Antibody Recognition of a Glycine-Containing Loop and Its Neighboring Strands on Pyruvate Dehydrogenase E2

Target, pyruvate dehydrogenase E2 from Stigmatella aurantiaca (the sequence may be one domain of it): MATRAPGGFVVLALKGTNTRMNVFEVNASDLAGINQLSINAPAGSLVVINIRGASATLSNLGIAMGGGINQKGILYNFVDATTLQASSIGLWGTVLAPYARVTFNNGAWDGGIYAVSMTGTAEGHLNVLRDRAACP
Starting design, an antibody Fv made of a heavy chain (H:) and a light chain (L:): VH: QVQLQQSGAELVRAGSSVKMSCKASGYTFTDYDMNWVKQRPGQGLEWIGYINPKDDITSYNEKFKGKTTLTVDRSSSTAYMQLRSLTSEDAAVYFCARAERNPSQRGYYFFASWGQGTTLTVSS VL: DIQMTQTTSSLSASLGDRVTISCRASQDIGKRVNWYQQKPDGTVKLLIYYGSTKISGVPSRFSGSGSGTDYSLTISNLEHEDIATYFCQQQSVLYFTFGGGTKLEIK

Computed backbone of the complex, before any changes:
Amino acid sequence: MATRAPGGFVVLALKGTNTRMNVFEVNASDLAGINQLSINAPAGSLVVINIRGASATLSNLGIAMGGGINQKGILYNFVDATTLQASSIGLWGTVLAPYARVTFNNGAWDGGIYAVSMTGTAEGHLNVLRDRAACP
Amino acid sequence: QVQLQQSGAELVRAGSSVKMSCKASGYTFTDYDMNWVKQRPGQGLEWIGYINPKDDITSYNEKFKGKTTLTVDRSSSTAYMQLRSLTSEDAAVYFCARAERNPSQRGYYFFASWGQGTTLTVSS
Amino acid sequence: DIQMTQTTSSLSASLGDRVTISCRASQDIGKRVNWYQQKPDGTVKLLIYYGSTKISGVPSRFSGSGSGTDYSLTISNLEHEDIATYFCQQQSVLYFTFGGGTKLEIK
């Protein structure tokens, strides 16, 4: 953050080529200060994003999907967060935040949210995570 | 005071290339992205791409990949756009625009300052 | 990519009127909408960013509003200097896109 030009548009890009499962390791701090999260993976695959950090913020960023992946194949796994703040974001996929109190204001999610608690004003749309573990 | 001074109007033959400039002053050139925007007569604005002048990283609208090359000269605080293989569809006014992003306000990105535009005419 | 639609391509109004220019995004963009003014001489300036935040020096008669997919620019007490074309722009994801523009004329 401190070494990047203040006026630069920042993309965090996650690109996977595995047709079954693509796993990424990300710190919650890496999501702070970005403008766009780009997720590219093959259609029908599962993307798992392991997000580490006690506190996480997903605000004022865009999410782009490419390569054929859609929200049914994306899992945001907040490994250890106890607080998760989401605002002004269209969230595509399933959030797993088993230890977190979630606040989600001004925006929408399309998928599921699994958390200790949830408050806020965001609109939710059900889209069940695709079960890839049952495939031979 | 931020100023973006673009090079003068161009009349260029179809099939050839043109390189136009955008000279920046009044700020630290390497701190901000330079964006380029196309406007054909009777048409709206169309984003071409940006260049980060600190590390030369570019992003292009897919429609302009292969057509456009964005570069900078840091020593003269000047951004350049080259268009190749010109056709009548390239005849337009081209703007440079400096983007701002507040580091403490994630998601904010806007074209705060615009050049005056460079008119490109393509002859057959 | 995200389509930005301004269904009204031109608007005619009287001095002192209040007008509203609409802009719709093809998906939720979280208020990441900017509004630009292009004067008849071709010069472009930013009026509003992040849906409603005015740039310093923009007259108080300009305001922006909206959320989700629906956004608008409102101009009250129209003056001759407001003759221009107004563009919305999304900056939520690459590549950035503009609405088609709404030309405002004063009759």

All structures and outcomes described here were computed; none was measured. Antibody residues are numbered sequentially along each chain, not by an antibody numbering scheme.

The site on the target joined a loop near the start of the chain, T3 to F9, to a second loop at G33 to N35 and to strand and loop residues around Q36, N60 to A64, S88 to W92 and N106 to A108. In the starting design the heavy chain covered the first loop: H:D31 lay against P6, H:D33 and H:Y109 against G8, and H:Y50 against F9. H:R101 packed on G7 and G8 and hydrogen-bonded to N35. The light chain held the other side, with L:R32 and L:Y50 at N60 and S88, L:V93 on Q36 and G62, and L:L94 and L:F96 on F9.

Round 1 paired H:D31->N in CDR-H1 with L:F96->V in CDR-L3. The affinity of this double variant, set against the running best, was predicted to come out far behind. H:D31 had packed on P6 and shared a backbone-to-backbone hydrogen bond with G7, while L:F96 had packed on F9. The variant's pose was too uncertain for new contacts to be read. Valine is smaller than phenylalanine and may have covered F9 less well, but the round could not divide the loss between the two edits. The starting design remained the running best.

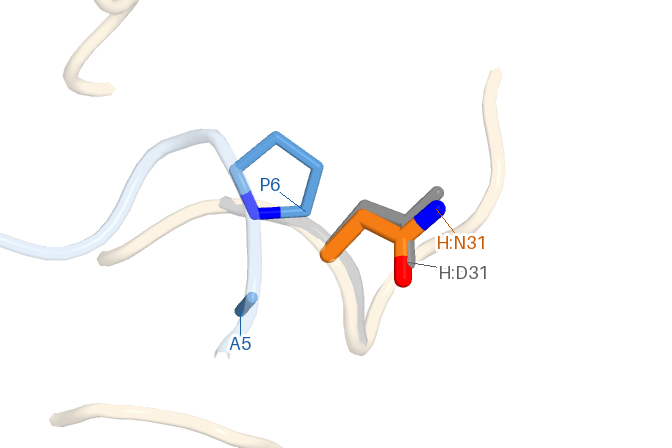
H:D31->N beside target residues A5 and P6, laid onto the earlier design's pose, with the old side chain gray, the new one orange and the target blue. Each close-up shows one of several predicted models, with close polar atoms joined by dashes; the discussion ignores those that don't recur across predictions.

Round 2 paired H:R101->E in CDR-H3 with L:V93->I in CDR-L3. Once both edits were made, the binder was predicted to grip the target far more loosely than the running best did. H:R101 had packed on G7 and G8 and hydrogen-bonded to N35; L:V93 had packed on Q36 and G62. Again the model gave no dependable placement. The first edit turned a positive charge into a negative one, a drastic change at a contact residue and perhaps the costlier of the two, though this round did not separate them. The running best was unchanged.

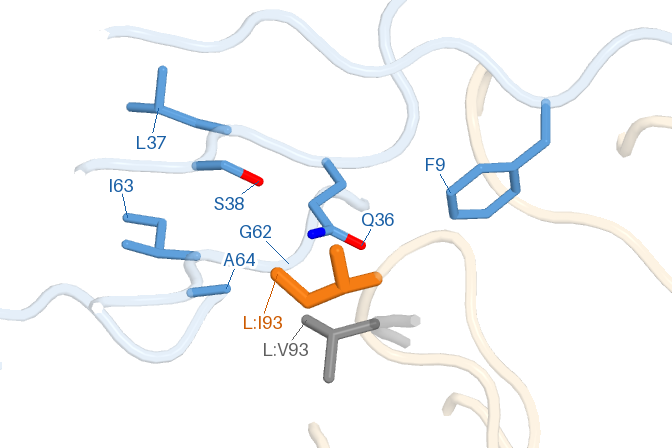
L:V93->I among target residues F9, Q36, L37, S38, G62, I63 and A64, laid onto the earlier design's pose.

Round 3 made three heavy-chain edits: H:D55->E in CDR-H2, and H:R106->P and H:Y108->I in CDR-H3. The triple variant was built from the running best, and toward the target it was predicted to be the stronger binder. H:D55 had no steady contact before or after its edit. At position 106 the arginine had packed on A32, with its backbone hydrogen-bonded to N60; the proline's backbone bonded to N35 instead. H:Y108 had only grazed N35, whereas H:I108 packed on N60, and H:R101 added packing on P6. Smaller side chains at 106 and 108 may have let the loop settle differently, but the gain belonged to the set. All three edits were carried forward.

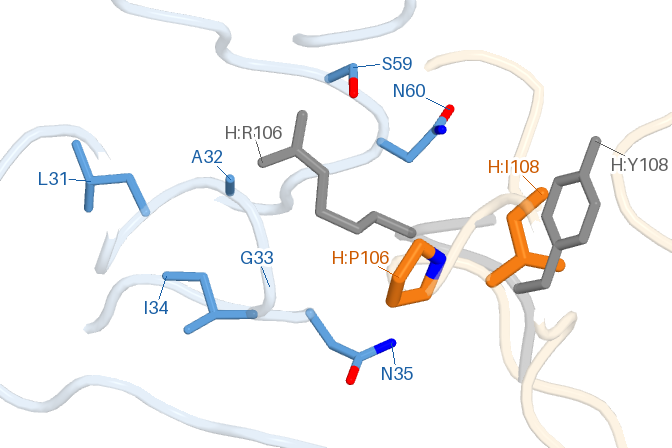
H:R106->P and H:Y108->I near target residues L31, A32, G33, I34, N35, S59 and N60.

Round 4 combined H:A99->L and H:G107->N, both in CDR-H3, with L:V93->I. The modeled complex suggested that the three edits, versus the running best, greatly loosened binding to the target. H:A99 had lightly touched G7, the backbone of H:G107 had hydrogen-bonded to N35, and L:V93 had packed on Q36 and G62. No trustworthy new contacts emerged. Both CDR-H3 edits put larger side chains into a closely packed loop, so crowding is a plausible cause, but not one this round could assign. None of the three was kept.

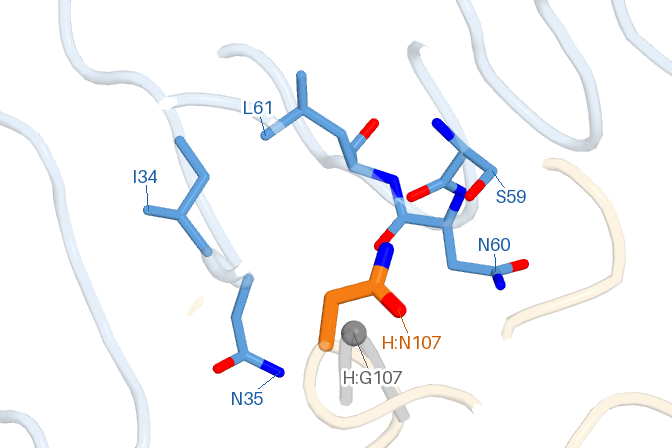
H:G107->N near target residues I34, N35, S59, N60 and L61, laid onto the earlier design's pose.

Round 5 made one edit, L:G30->F in CDR-L1. Honestly, the mutant looked like an improvement by prediction. Glycine had merely brushed S88 and I89; phenylalanine packed on S88, I89, G90, W92, G107 and A108. H:R101 regained a hydrogen bond to N35 and L:R32 gained one to N60. In exchange, packing was lost from H:Y109 on G8, L:Q27 on W92 and L:R32 on L61. The likeliest reason for the gain is the broad nonpolar, aromatic surface added where glycine had no side chain. L:F30 joined the running best.

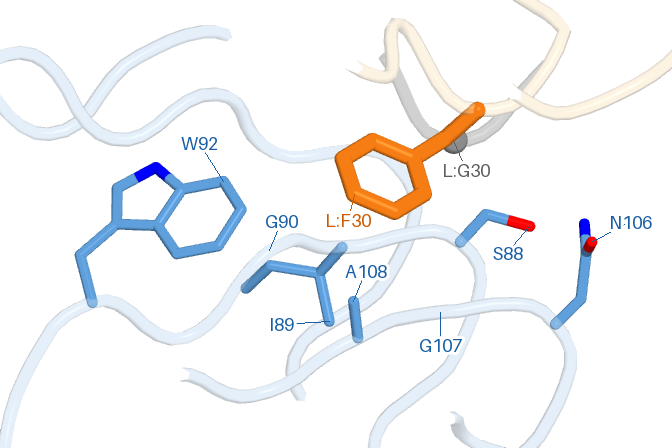
L:G30->F among target residues S88, I89, G90, W92, N106, G107 and A108.

Round 6 tested H:Y32->F in CDR-H1. The affinity of the variant, set against the running best, was predicted to come out about even. Both side chains packed on G7, and the tyrosine's hydroxyl had made no recorded contact there, which probably explains why losing it mattered little. L:R32 did lose its hydrogen bond to N60, without a visible penalty. The tyrosine stayed.

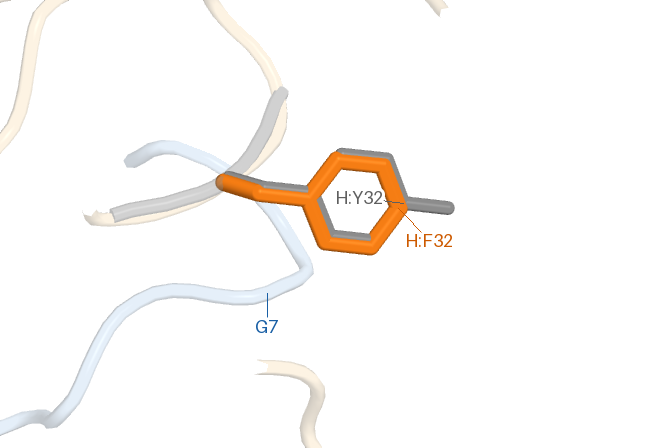
H:Y32->F beside target residue G7.

Round 7 paired H:N52->Y in CDR-H2 with L:V93->I. Once both edits were made, the binder was predicted to grip the target more tightly than the running best did. H:N52 had only skimmed R4, A5 and G8; H:Y52 packed on R4. L:I93 kept the valine's contacts with Q36 and G62 and added A64. Elsewhere, H:Y32 reached P6, and H:R101 formed a backbone-to-backbone hydrogen bond with P6 while losing its bond to N35. Larger side chains at both positions probably filled more of the interface, though their shares were not separated. The result also showed that L:V93->I could be accommodated, at least in this company. Both edits were carried forward.

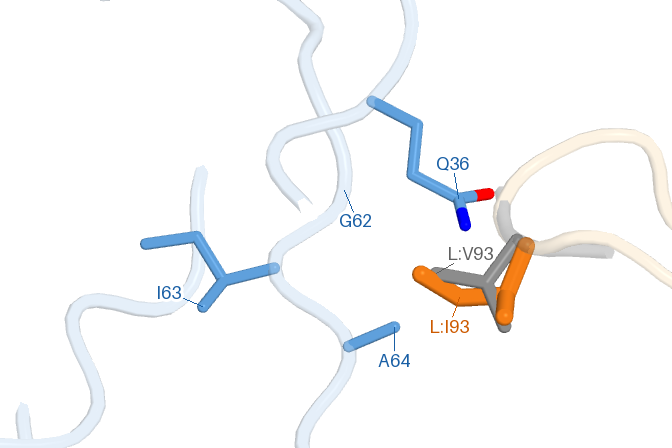
L:V93->I near target residues Q36, G62, I63 and A64.

Round 8 tested L:S92->D in CDR-L3. The variant was built from the running best, and toward the target it was predicted to be much the weaker binder. Serine had lightly touched F9, N35, Q36 and G62; aspartate lightly touched only L61 and G62. The side chain of H:Y50 lost its hydrogen bond to the backbone of F9, and L:Y50 no longer packed on N60. A negative charge set among uncharged target residues may have been costly, although the listed contacts only partly account for so large a drop. Serine was retained.

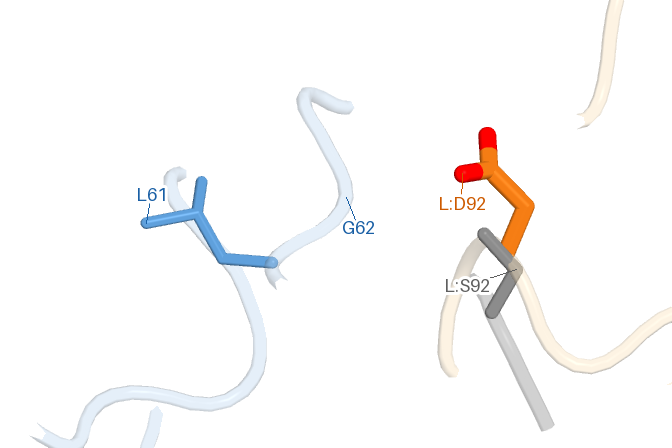
L:S92->D near target residues L61 and G62.

Round 9 paired H:I57->Y in CDR-H2 with L:G51->A in CDR-L2. The modeled complex suggested that the edits, versus the running best, did not appreciably change binding to the target. H:I57 had just touched R4, and H:Y57 made no steady contact; position L:51 had none before or after. H:D31 and H:Y32 both lost packing on P6. Two positions with so little contact probably had little to contribute. The running best stood.

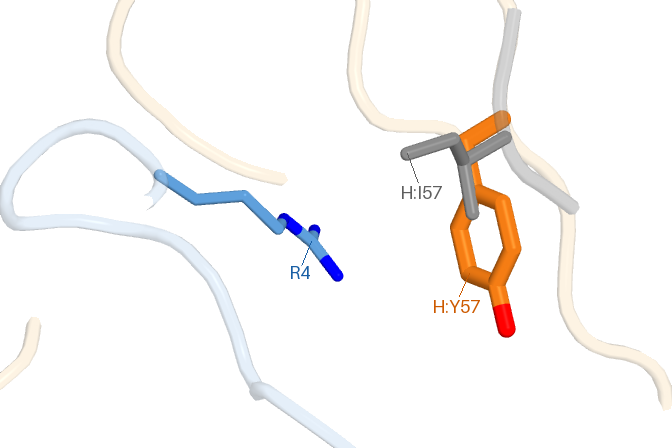
H:I57->Y near target residue R4.

Round 10 paired H:G107->N with L:F30->L. Honestly, by prediction the double mutant looked like a large step backward. H:N107 actually gained contacts: it packed on G33 and N60, and its side chain hydrogen-bonded to the backbone of I34, while its own backbone kept the bond to N35. L:L30 held S88, I89 and G107 but gave up G90, W92 and A108. H:Y50 lost its bond to the backbone of F9, and L:Y50 its packing on N60. Leucine is smaller than phenylalanine and not aromatic, which may explain part of the loss, but the edits were not separated. Neither was adopted.

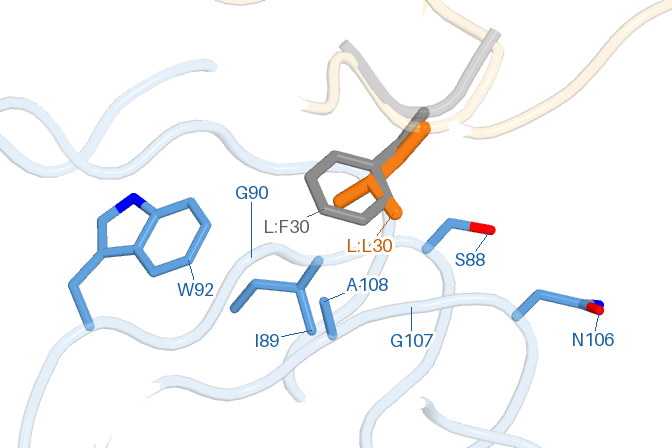
L:F30->L among target residues S88, I89, G90, W92, N106, G107 and A108.

Round 11 tested H:A99->L alone. The affinity of the variant, set against the running best, was predicted to come out far behind. Alanine had touched G7 only lightly, and the leucine variant had no reliable pose. The added bulk was probably more than this part of CDR-H3 could hold. With no partner to share the blame, the edit was evidently harmful by itself in the model. Alanine remained.

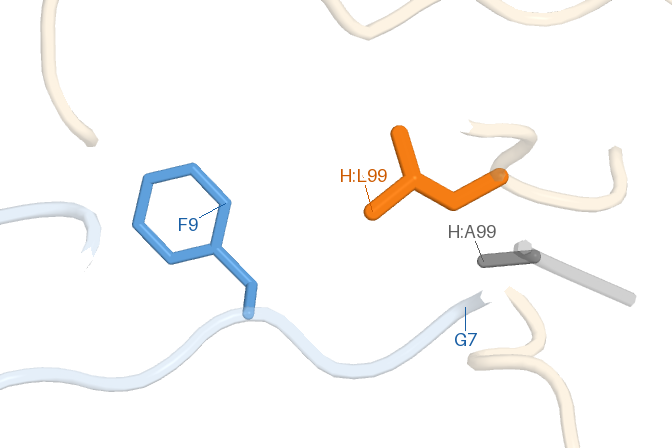
H:A99->L near target residues G7 and F9.

Round 12 put H:A99->L together with H:G107->N. Once both edits were made, the binder was predicted to grip the target far more loosely than the running best did. The starting contacts were the light touch of H:A99 on G7 and the backbone bond from H:G107 to N35; the new ones could not be resolved. Since H:A99->L had already failed by prediction on its own, its bulk was probably enough to explain the result, which therefore said little about H:G107->N. The running best was kept.

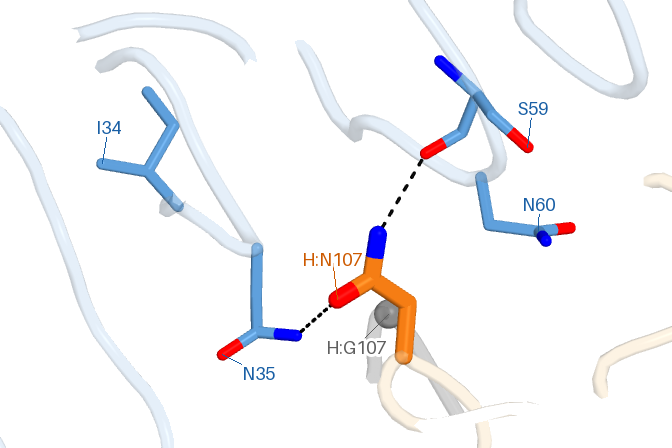
H:G107->N near target residues I34, N35, S59 and N60.

Round 13 paired H:R101->E with H:Y109->N, both in CDR-H3. The double variant was built from the running best, and toward the target it was predicted to be the weaker binder. H:R101 had packed on P6, G7 and G8, with side-chain hydrogen bonds to the backbone of G8 and G33 and a backbone-to-backbone bond with P6. H:E101 kept only packing on P6 and G7. H:N109 merely grazed G8, F9 and N35, where tyrosine had packed on G8 and F9. H:D31 and H:D33 lost their backbone bonds with G7, and H:D31 its packing on P6; new contacts to N60 from H:P106 and H:I108 did not make up the difference. Reversing the charge at 101 probably contributed, but so may the loss of the aromatic ring at 109. Both original residues stayed.

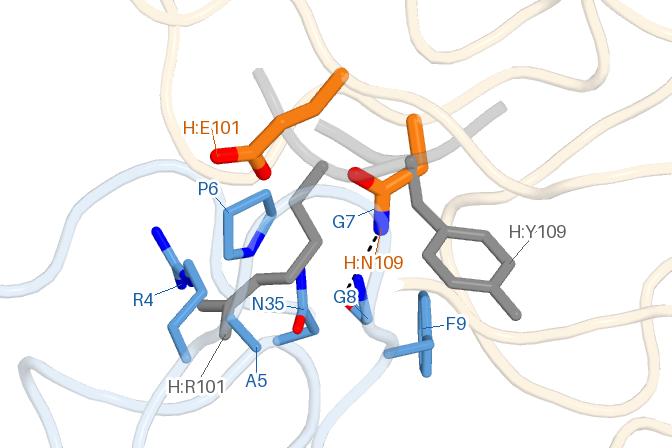
H:R101->E and H:Y109->N near target residues R4, A5, P6, G7, G8, F9 and N35.

Round 14 tested L:K54->L in CDR-L2. The modeled complex suggested that the edit, versus the running best, left binding to the target about the same. Neither lysine nor leucine had a steady target contact, which is probably why even the loss of a charge made little difference. Lysine was kept.

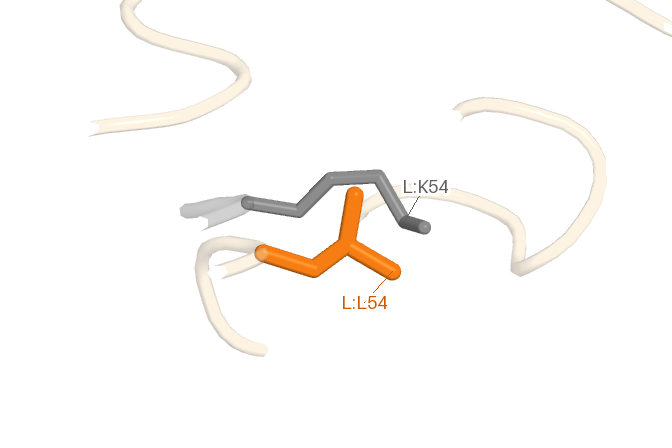
L:K54->L, with no target residue close enough to be drawn.

Round 15 tested L:F96->M. Honestly, the mutant looked like a wash by prediction. Both side chains packed on F9, and methionine, also large and nonpolar, probably served nearly as well as phenylalanine. H:R101 gained a hydrogen bond to N35, while H:Y50 lost its bond to the backbone of F9. The running best was unchanged.

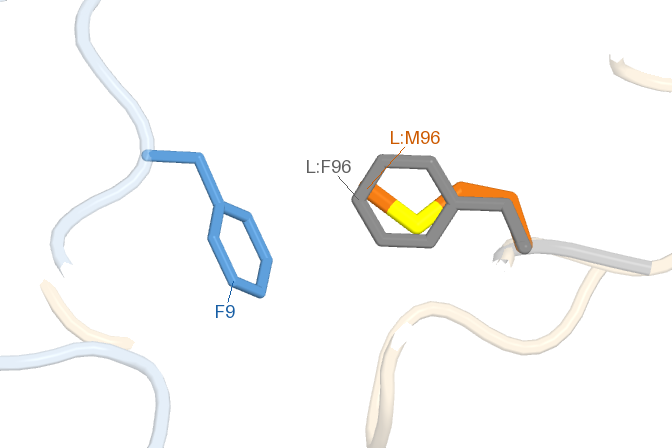
L:F96->M beside target residue F9.

The overall best was therefore the design reached in round 7, predicted to bind far better than the start. It carried H:N52->Y, H:D55->E, H:R106->P, H:Y108->I, L:G30->F and L:V93->I: VH: QVQLQQSGAELVRAGSSVKMSCKASGYTFTDYDMNWVKQRPGQGLEWIGYIYPKEDITSYNEKFKGKTTLTVDRSSSTAYMQLRSLTSEDAAVYFCARAERNPSQPGIYFFASWGQGTTLTVSS VL: DIQMTQTTSSLSASLGDRVTISCRASQDIFKRVNWYQQKPDGTVKLLIYYGSTKISGVPSRFSGSGSGTDYSLTISNLEHEDIATYFCQQQSILYFTFGGGTKLEIK

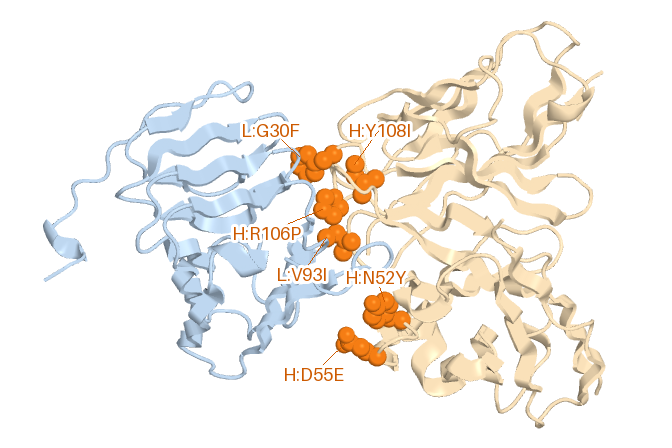
The whole final complex, with the target pale blue, the binder pale orange and the side chains that differ from the start shown as orange spheres.

For this target, the predictions favor a heavy chain that closes over the loop from R4 to F9 and a light chain that covers the neighboring strands. Position L:30 wants a large aromatic side chain against S88, I89, G90 and W92; glycine did worse there, and leucine did worse in a pair. L:96 wants a large nonpolar side chain on F9: phenylalanine and methionine were equivalent, while valine failed alongside another edit. L:93 accepts isoleucine, and H:52 suits tyrosine against R4, though those two gained together. H:101 is best left as arginine, since glutamate lost both times, each time with a partner. H:99 should stay small, and L:92 should not become aspartate. Asparagine at H:107 never appeared in a successful design, but it was never tested alone. H:Y32 can lose its hydroxyl, and L:54 tolerates change, so neither is a promising place to seek tighter predicted binding.